User: The target is the ABC-type transport auxiliary lipoprotein component domain-containing protein from Comamonadaceae: MKNRAVYAEYTRARALFVILILALSGCSLPRPANPPAVYDFGPGALQTQPSLRSAPLPPLELASVKTSAALSGNAVLYRLAYADAQQLRPYTLARWSMPAAQLIEQRLRAHLSQRRAVLSPGAISLARPARAAASAPAASATQPQAILELQLALEEFSQLFESTDKSSGVLRLLVTVTERSAAGETLLAQRSFTAQLAAPTPDAAGGVRALTGAVDQVVQEVEGWLGQVEKNKSFL

The starting minibinder is: DDDELTAAEEDYLENLKFEYDIYKKKGGEVDDPELLDAVRFNFNEELYGGVNASAEERARRFAALIRRFKADVAAE

In silico complex, binder last:
């Protein structure tokens, strides 16, 4: 009897201690996982005031960049051309701060905005129809008859490895220019823009640099091409 | 038995091993807490983002992946 009572108290004390240890372990919060490295295109050069520029360009509307489901997330993507170039692979230790399509839109908007107002779709009001506008000179003086809209489709945005030590950033962007008028919306031009720039290092950081450079190259080409589209429209 | 990976987990492991070879060349180690924490975060997002699985199941699957990952790294 005496040994059973002492053993029972000892067993209960051990059980309470084990339960307390388990409760303390269960009450501790799990450590949050550290996220992968987060990238964007960088701040760029500090915005300098433009040097003297040509005549101000008309405002335009920039639609959201469209993309496939595979390109719609935050993953920094790569391909191994030496294994299977058709396979699109996400980096584990790196991600974009937001979907790449949004980063590209922001970069293009920032570039175009140096020379013109860049607005959301529908933000620019059309001039009244010609029969009504002829009697309202203030409306004809301040509102356009037609508004240009850029529509973008991101078709490729990945780092392509030709070997474990050699890769490039690959961008393909389809750009469509439409014109909205009282008669409706018409296609003015469409062009595919591509860039492939060598990555300075065979890793995610090198891929991000190459992809950023590819975006900056294509953004400049789009601006130059848009100027040609506008000149051709003016002749017609 | 729990160490048998799904097809999606095998693909994930293959991607992780590619990226680890880069990490290792920069002086990283397979047991680095920073590496394993980042992999845990990404694994949960990639394979279990929007999937109805318990925290216990996700932890079990992650542990199985990491055992395979460490074993593969040691064999190389």
């Amino acid at each position: 009897m005496k040994n059973r009572a002492v053993y029972a108290e000892y067993t209960r004390a051990r059980a309470l201690f084990v339960i307390l240890i388990l409760a303390l372990s269960g009450c501790s919060l799990p450590r949050p996982a550290n996220p992968p490295a987060v990238y964007d295109f960088g701040p760029g050069a500090l915005q300098t005031q433009p040097s003297l520029r040509s005549a101000p360009l008309p405002p335009l509307e920039l639609a959201s960049v469209k993309t496939s489901a595979a390109l719609s997330g935050n993953a920094v993507l790569y391909r191994l051309a030496y294994a299977d170039a058709q396979q699109l692979r996400p980096y584990t230790l790196a991600r974009w701060s937001m979907p790449a399509a949004q980063l590209i839109e922001q970069r293009l908007r920032a570039h175009l905005s140096q020379r013109r107002a860049v607005l959301s779709p529908g933000a620019i009001s059309l001039a009244r129809p010609a029969r009504a506008a002829a009697s309202a000179p203030a409306a004809s003086a301040t509102q356009p008859q037609a508004i240009l809209e850029l529509q973008l489709a991101l078709e490729e945005f990945s780092q392509l490895f030709e070997s474990t030590d050699k890769s490039s950033g690959v961008l393909r962007l389809l750009v469509t220019v439409t014109e909205r008028s009282a008669a409706g919306e018409t296609l003015l031009a469409q062009r595919s823009f591509t860039a492939q720039l060598a990555a300075p290092t065979p890793d995610a950081a090198g891929g991000v640099r190459a992809l950023t450079g590819a975006v900056d190259q294509v953004v400049q080409e789009v601006e130059g091409w848009l100027g040609q589209v506008e000149k051709n429209k003016s002749f017609l | 038995d729990d160490d048998e990976l799904t097809a999606a987990e095998e693909d994930y492991l293959e991607n992780l091993k590619f990226e680890y070879d880069i990490y290792k060349k920069k002086g990283g180690e397979v047991d680095d807490p920073e590496l394993l924490d980042a992999v845990r975060f990404n694994f949960n997002e990639e394979l279990y983002g929007g999937v109805n699985a318990s925290a216990e199941e996700r932890a079990r699957r992650f542990a199985a992946l990491i055992r395979r990952f460490k074993a593969d790294v040691a064999a190389e």

Where do they meet?

Reply: The binder's first two helices lie against target strand residues, including Tyr78, Leu80 and Phe161, and loops bearing Ala33 to Pro36, Arg89 to Leu93, and Asp203. All structures and outcomes here are computed predictions, plausible but untested. Each round modifies the running best, initially the starting design, and is compared with it. Changed residues are the binder's, and their contact partners are the target's.

User: What does Asn15Pro/Tyr23Asp/Asp37Ser do? Asn15 hydrogen-bonds to target Arg89, Tyr23 has no steady partner, and Asp37 forms a salt bridge with Arg31 and rests against Asn34.

Reply: The set is predicted to be strongly deleterious, leaving no reliable bound arrangement. Proline may disrupt the first helix, and serine lacks the charge to pair with Arg31.

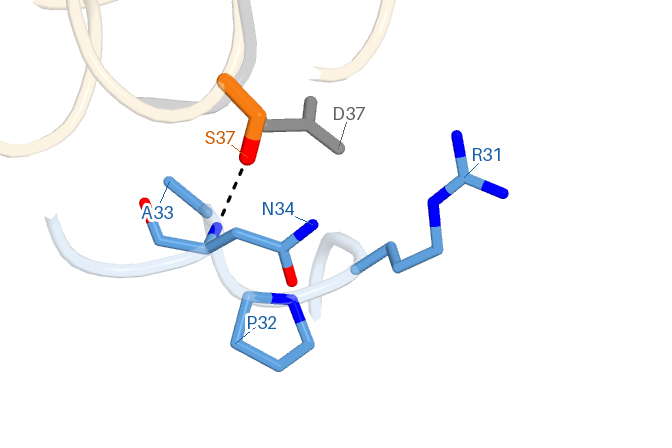
Asp37Ser near target Arg31 and Asn34, with the old side chain gray, the new one orange and target residues blue. Each close-up shows one of several predicted models, with close polar atoms joined by dashes; the text counts only contacts that most of the models share.

User: And Tyr12Phe/Lys25Arg/Leu35Ile? Tyr12 grazes target Thr92, Lys25 pairs with Asp165, and Leu35 lies against Leu93.

Reply: These are predicted to be deleterious. Phe12 packs against Thr92 and Ile35 keeps Leu93, but Arg25 trades the salt bridge for a hydrogen bond to Thr164's backbone. Binder Lys26 and Phe41 also lose some packing, which may add to the cost.

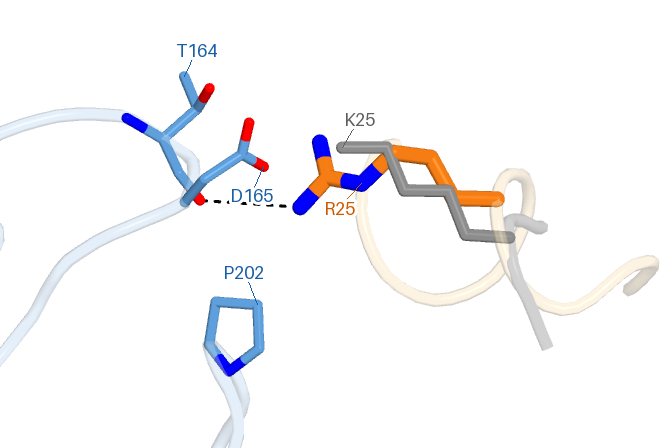
Lys25Arg with target Thr164, Asp165 and Pro202.

User: What about Glu19Leu/Lys25Arg/Lys26Met? Glu19 nestles against target Tyr91 to Leu93, hydrogen-bonding to Thr92's side chain and the backbone of Thr92 and Leu93. Lys25 pairs with Asp165, and Lys26 with Asp203.

Reply: The combination is predicted to be strongly deleterious, and its placement becomes uncertain. Leucine cannot accept the loop's hydrogen bonds, and methionine cannot form a salt bridge; either could matter.

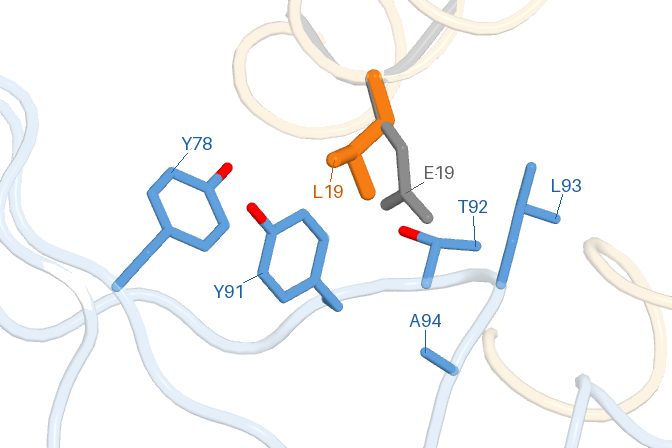
Glu19Leu overlaid on the earlier pose, beside target Tyr91, Thr92 and Leu93.

User: How does Tyr12Gln/Glu19Tyr/Leu35Met fare? Tyr12 brushes target Thr92, Glu19 grips that same loop, and Leu35 touches Leu93.

Reply: It too is predicted to be strongly deleterious, with no dependable docking. Tyrosine has a hydroxyl, but its bulky ring probably cannot position it where the carboxylate sits.

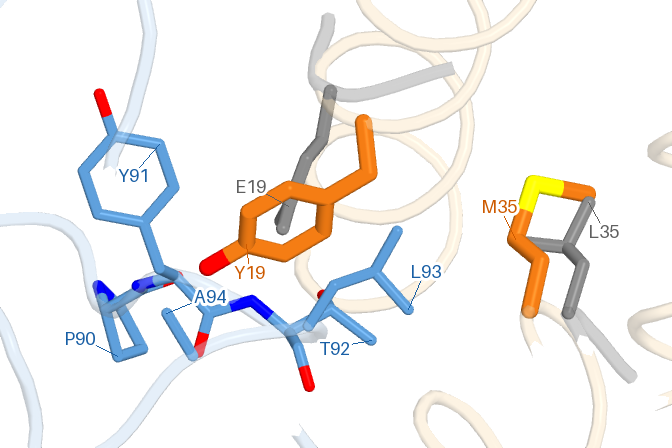
Glu19Tyr and Leu35Met overlaid on the earlier pose, near target Pro90 to Ala94.

User: Take Tyr23His/Lys26Leu/Glu46Lys. Of these, only Lys26 has a steady partner, target Asp203.

Reply: The changes are predicted to be severely deleterious, and no convincing complex forms. Losing the charge pair with Asp203 is one plausible cause, though the other two changes may contribute.

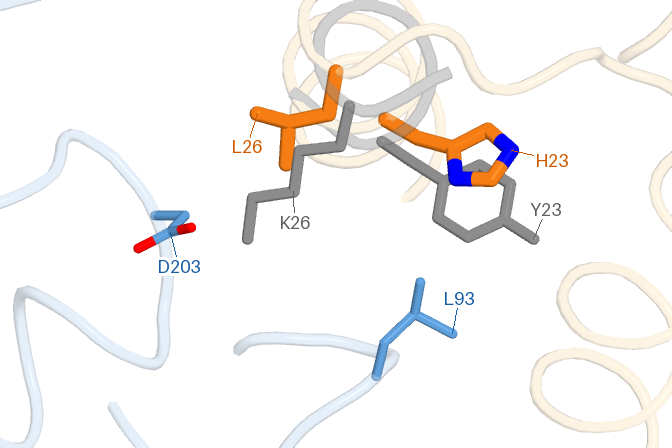
Lys26Leu and Tyr23His with target Leu93 and Asp203.

User: What happens with Glu19Asp/Phe41Trp? Glu19 hydrogen-bonds to target Thr92 and Leu93, and Phe41 lies along Ala33 to Pro36.

Reply: This pair is predicted to be beneficial and becomes the running best. Asp19 keeps the hydrogen bonds with a shorter side chain. Trp41 gives up Asn34 but reaches Arg95, while binder Tyr12 gains packing with Thr92 and Phe18 with Tyr91. The shorter acid may draw the helix closer, and the larger ring may cover more surface, but their contributions cannot be separated.

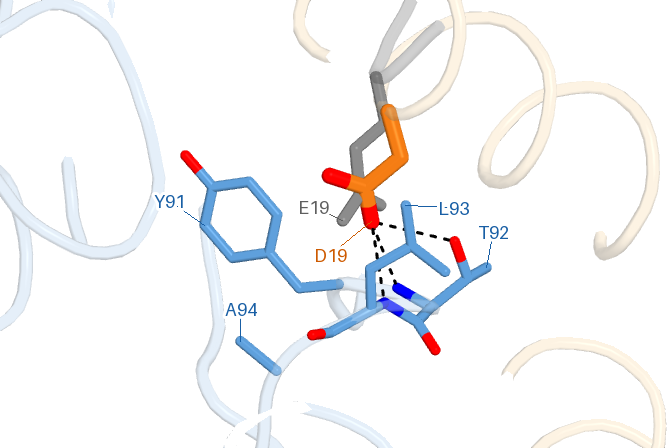
Glu19Asp beside target Tyr91 to Ala94.

User: From there, what about Asn15Phe/Phe18Ile? Asn15 now hydrogen-bonds to target Tyr78, and Phe18 sits among Tyr78, Leu80, Tyr91 and Phe161.

Reply: Together they are predicted to be strongly deleterious, without a trustworthy pose. Phe15 cannot make the hydrogen bond, and isoleucine probably fills the largely aromatic patch less well than a flat ring.

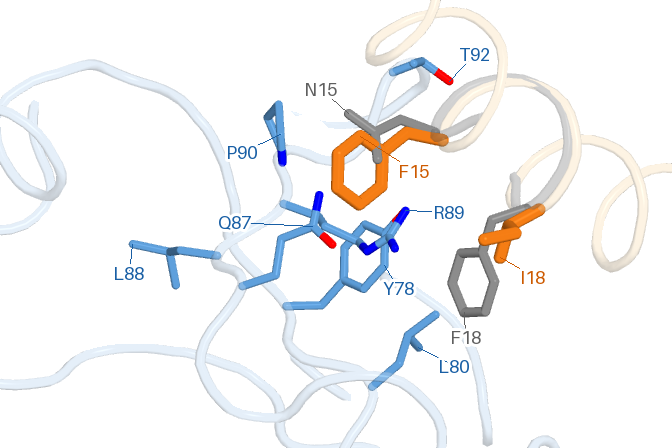
Phe18Ile and Asn15Phe overlaid on the earlier pose, near target Tyr78, Leu80 and Arg89.

User: And Tyr12Phe/Lys25Arg/Glu46Gln? Tyr12 rests on target Thr92, Lys25 now only skims Asp165, and Glu46 grazes Ala75 and Pro90.

Reply: The result is predicted to be neutral, so the running best stands. Phe12 keeps Thr92, Arg25 stays peripheral, and Gln46 packs against Pro90 and hydrogen-bonds to Tyr91's backbone. That gain is apparently small or offset by the other changes.

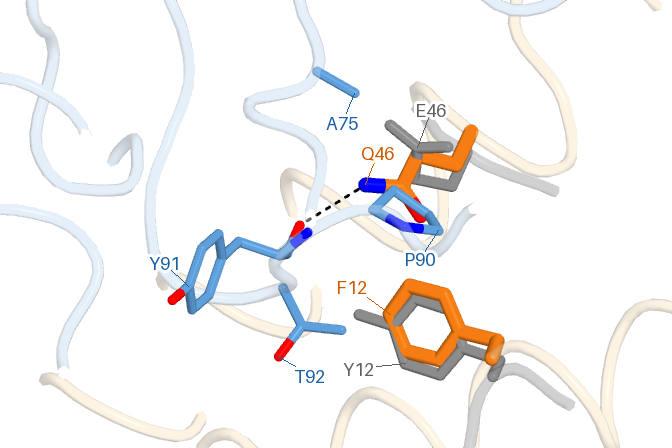
Glu46Gln and Tyr12Phe with target Ala75 and Pro90 to Thr92.

User: What of Asp19Ile/Asp37Trp/Glu45Gln? Asp19 holds the target's Thr92 loop, Asp37 pairs with Arg31 and touches Ala33, and Glu45 has no steady contact.

Reply: This set is predicted to be highly deleterious, with the binder's position unresolved. Two interface carboxylates disappear together, probably costing both the loop hydrogen bonds and the salt bridge.

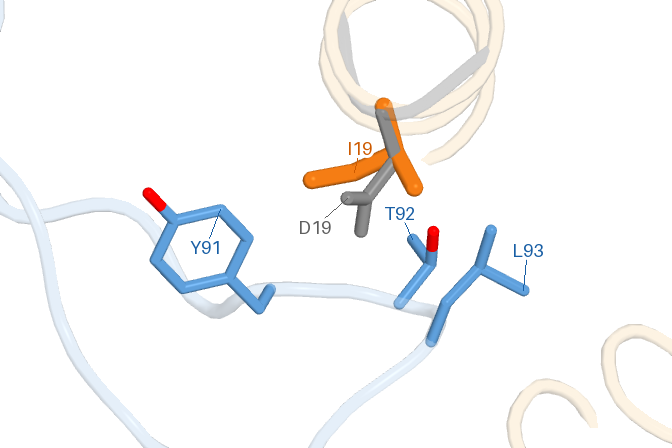
Asp19Ile overlaid on the earlier pose, beside target Tyr91, Thr92 and Leu93.

User: How about Tyr12Phe/Phe18Leu/Ala38Lys? Tyr12 touches target Thr92, Phe18 fills the aromatic patch, and Ala38 lightly meets Asn34, Pro36, Thr92 and Leu93.

Reply: It is predicted to be strongly deleterious and yields no credible complex. Phe12 appeared in the neutral round, so suspicion falls on leucine underfilling the patch or lysine crowding the space between two target loops.

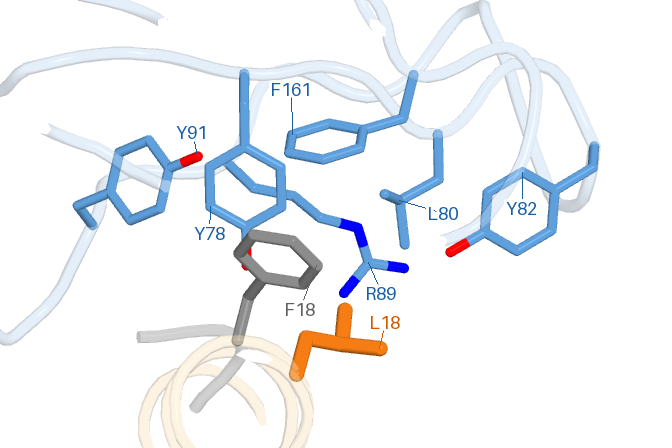
Phe18Leu with target Tyr78, Leu80, Tyr91 and Phe161.

User: What does Glu14Gln/Pro33Val/Asn42Asp do? Binder Glu14 and Pro33 skim target Arg89 and Arg31, respectively, while Asn42 lies against Thr92 and hydrogen-bonds to its backbone.

Reply: The trio is predicted to be deleterious. Gln14 stays marginal and Val33 has no steady partner. Asp42 gains Pro36 and a salt bridge with Arg95 but loses the backbone bond, perhaps because aspartate cannot donate a hydrogen bond as the amide can.

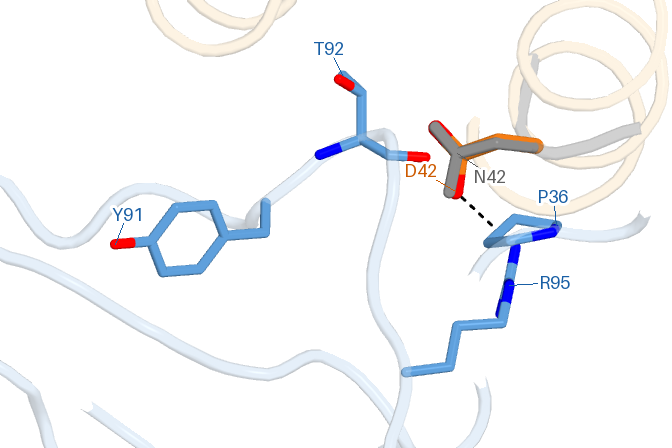
Asn42Asp with target Pro36, Thr92 and Arg95.

User: And Lys25Pro/Leu35Met/Asn42Ser? Lys25 brushes target Asp165, Leu35 contacts Leu93, and Asn42 bonds to Thr92's backbone.

Reply: These are predicted to be strongly deleterious. Met35 keeps Leu93, and Ser42 keeps the hydrogen bond but not the packing. Pro25 makes no steady contact and may distort the helix, since neighbouring Lys26 stops packing against Asp203.

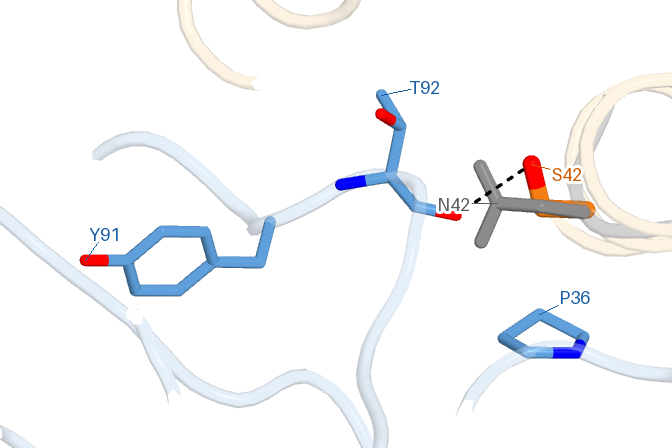
Asn42Ser with target Pro36, Tyr91 and Thr92.

User: Consider Asn15Ser/Lys26Tyr/Arg40Tyr. Asn15 bonds to target Tyr78, Lys26 pairs with Asp203, and Arg40 has no steady partner.

Reply: The combination is predicted to be severely deleterious, with no reliable placement. Serine may be too short to reach Tyr78, and Tyr26 offers Asp203 no positive charge.

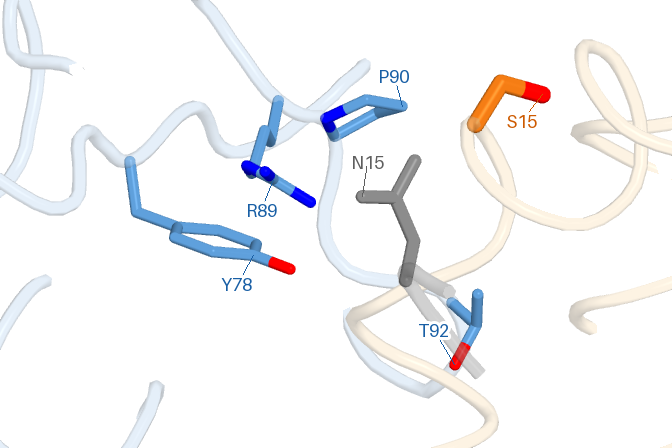
Asn15Ser overlaid on the earlier pose, near target Tyr78 and Arg89.

User: What about Asn15Phe/Ile22Thr/Val39Ala? Asn15 bonds to target Tyr78, Ile22 leans on Asp203, and Val39 grazes Leu93.

Reply: This is predicted to be strongly deleterious, and the docking is again uncertain. Losing Asn15's amide is a recurring suspect, though threonine also offers less packing surface than Ile22.

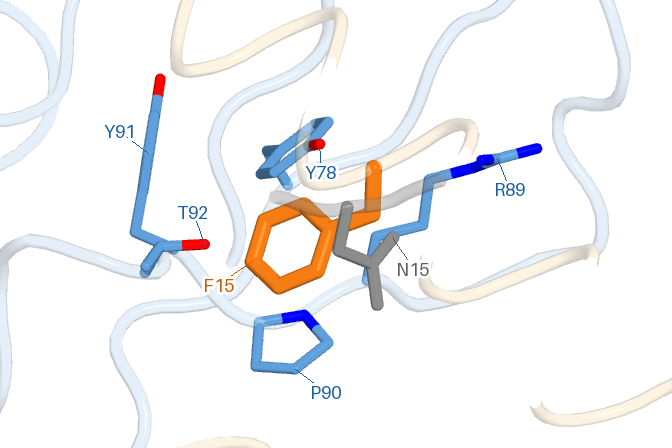
Asn15Phe with target Tyr78 and Arg89 to Thr92.

User: How does Arg40Tyr/Glu45Pro fare? Neither original residue steadily touches the target.

Reply: The pair is predicted to be deleterious. Neither replacement gains a steady contact, but the binder shifts, adding contacts with target Asn34, Pro36 and Thr92 while Lys26 loses packing against Asp203. The contacts give no clear explanation; proline may disturb the second helix.

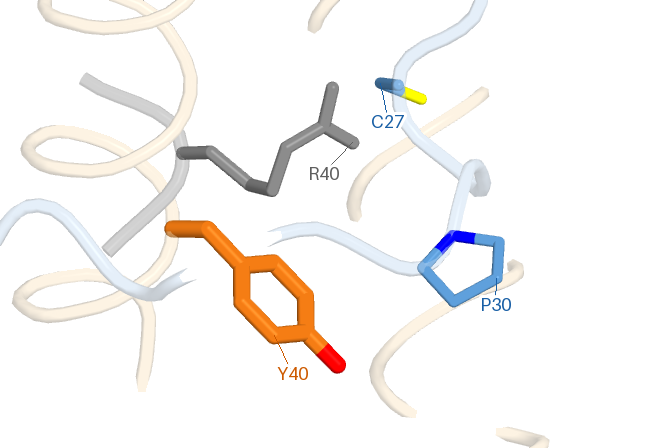
Arg40Tyr with target Cys27 and Pro30.

User: And Asp19Val/Ala38Gly/Glu46Arg? Asp19 hydrogen-bonds to the target's Thr92 loop, Ala38 lightly touches that loop, Asn34 and Pro36, and Glu46 skims Ala75 and Pro90.

Reply: They are predicted to be strongly deleterious, leaving no convincing arrangement. Valine cannot replace the carboxylate's hydrogen bonds, and glycine may loosen the helix.

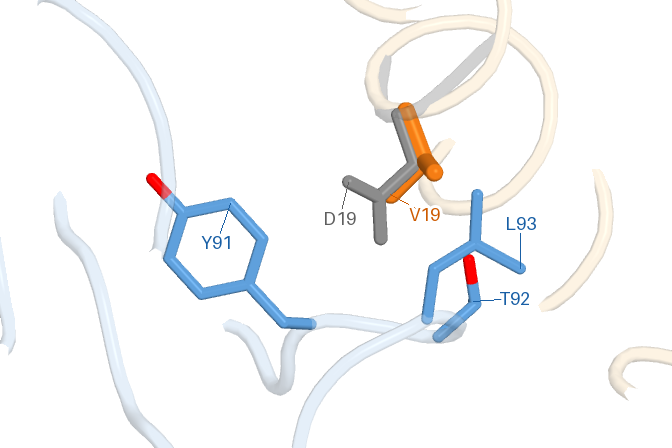
Asp19Val overlaid on the earlier pose, beside target Tyr91, Thr92 and Leu93.

User: What happens with Val39Ala/Glu46Gln/Ala55Pro? Val39 grazes target Leu93, Glu46 skims Ala75 and Pro90, and Ala55, in the third helix, has no steady contact.

Reply: The set is predicted to be beneficial and becomes the running best. Gln46 packs against Pro90 and hydrogen-bonds to Tyr91's backbone, Ala39 brushes Thr92 and Leu93, and Pro55 has no steady partner. Binder Leu16, Asp37 and Ala38 gain contacts with Thr92, Asn34's backbone and Pro36, respectively. The smaller Ala39 may let the helix settle closer. Gln46 made the same contacts in the neutral round, so it cannot take sole credit.

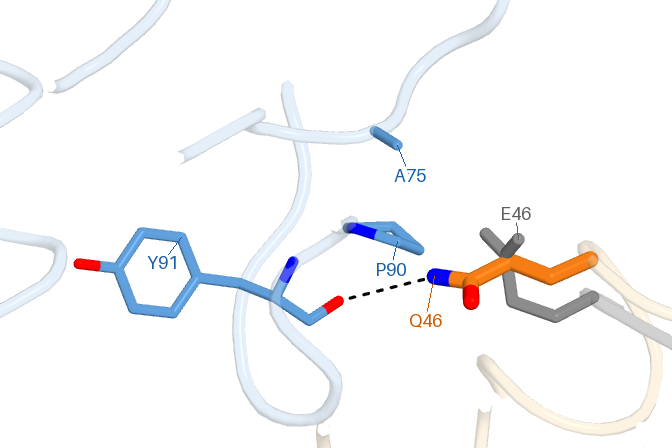
Glu46Gln with target Ala75, Pro90 and Tyr91.

User: Which design is best overall?

Reply: The one carrying Glu19Asp/Val39Ala/Phe41Trp/Glu46Gln/Ala55Pro is predicted to be far better than the start, with a confidently modelled interface: DDDELTAAEEDYLENLKFDYDIYKKKGGEVDDPELLDAARWNFNEQLYGGVNASPEERARRFAALIRRFKADVAAE

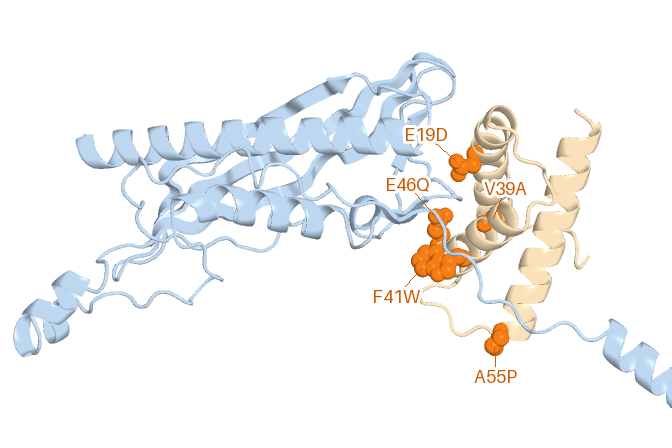
The final complex, with the target pale blue, the binder pale orange and side chains that differ from the start as orange spheres.

User: What does this target want from a binder?

Reply: The predictions favor polar groups matched to the backbone of target Tyr91 to Ala94: a carboxylate at binder position 19, with aspartate in the best design, and amides at 42 and 46. Around these, they favor Phe18 in the aromatic patch, Asn15 bonding to Tyr78, Ile22 and a positive Lys26 at Asp203, and Trp41 against Pro36 and Arg95. Leu35 covers Leu93, Asp37 meets Asn34, and small alanines at 38 and 39 fit against the loops.

They disfavor hydrophobic or aromatic replacements at 19 and 26, aliphatic ones at 18, replacing Asn15 or Asn42, and proline at 15, 25 or 45. Because every round combines changes, each single-position preference remains an inference.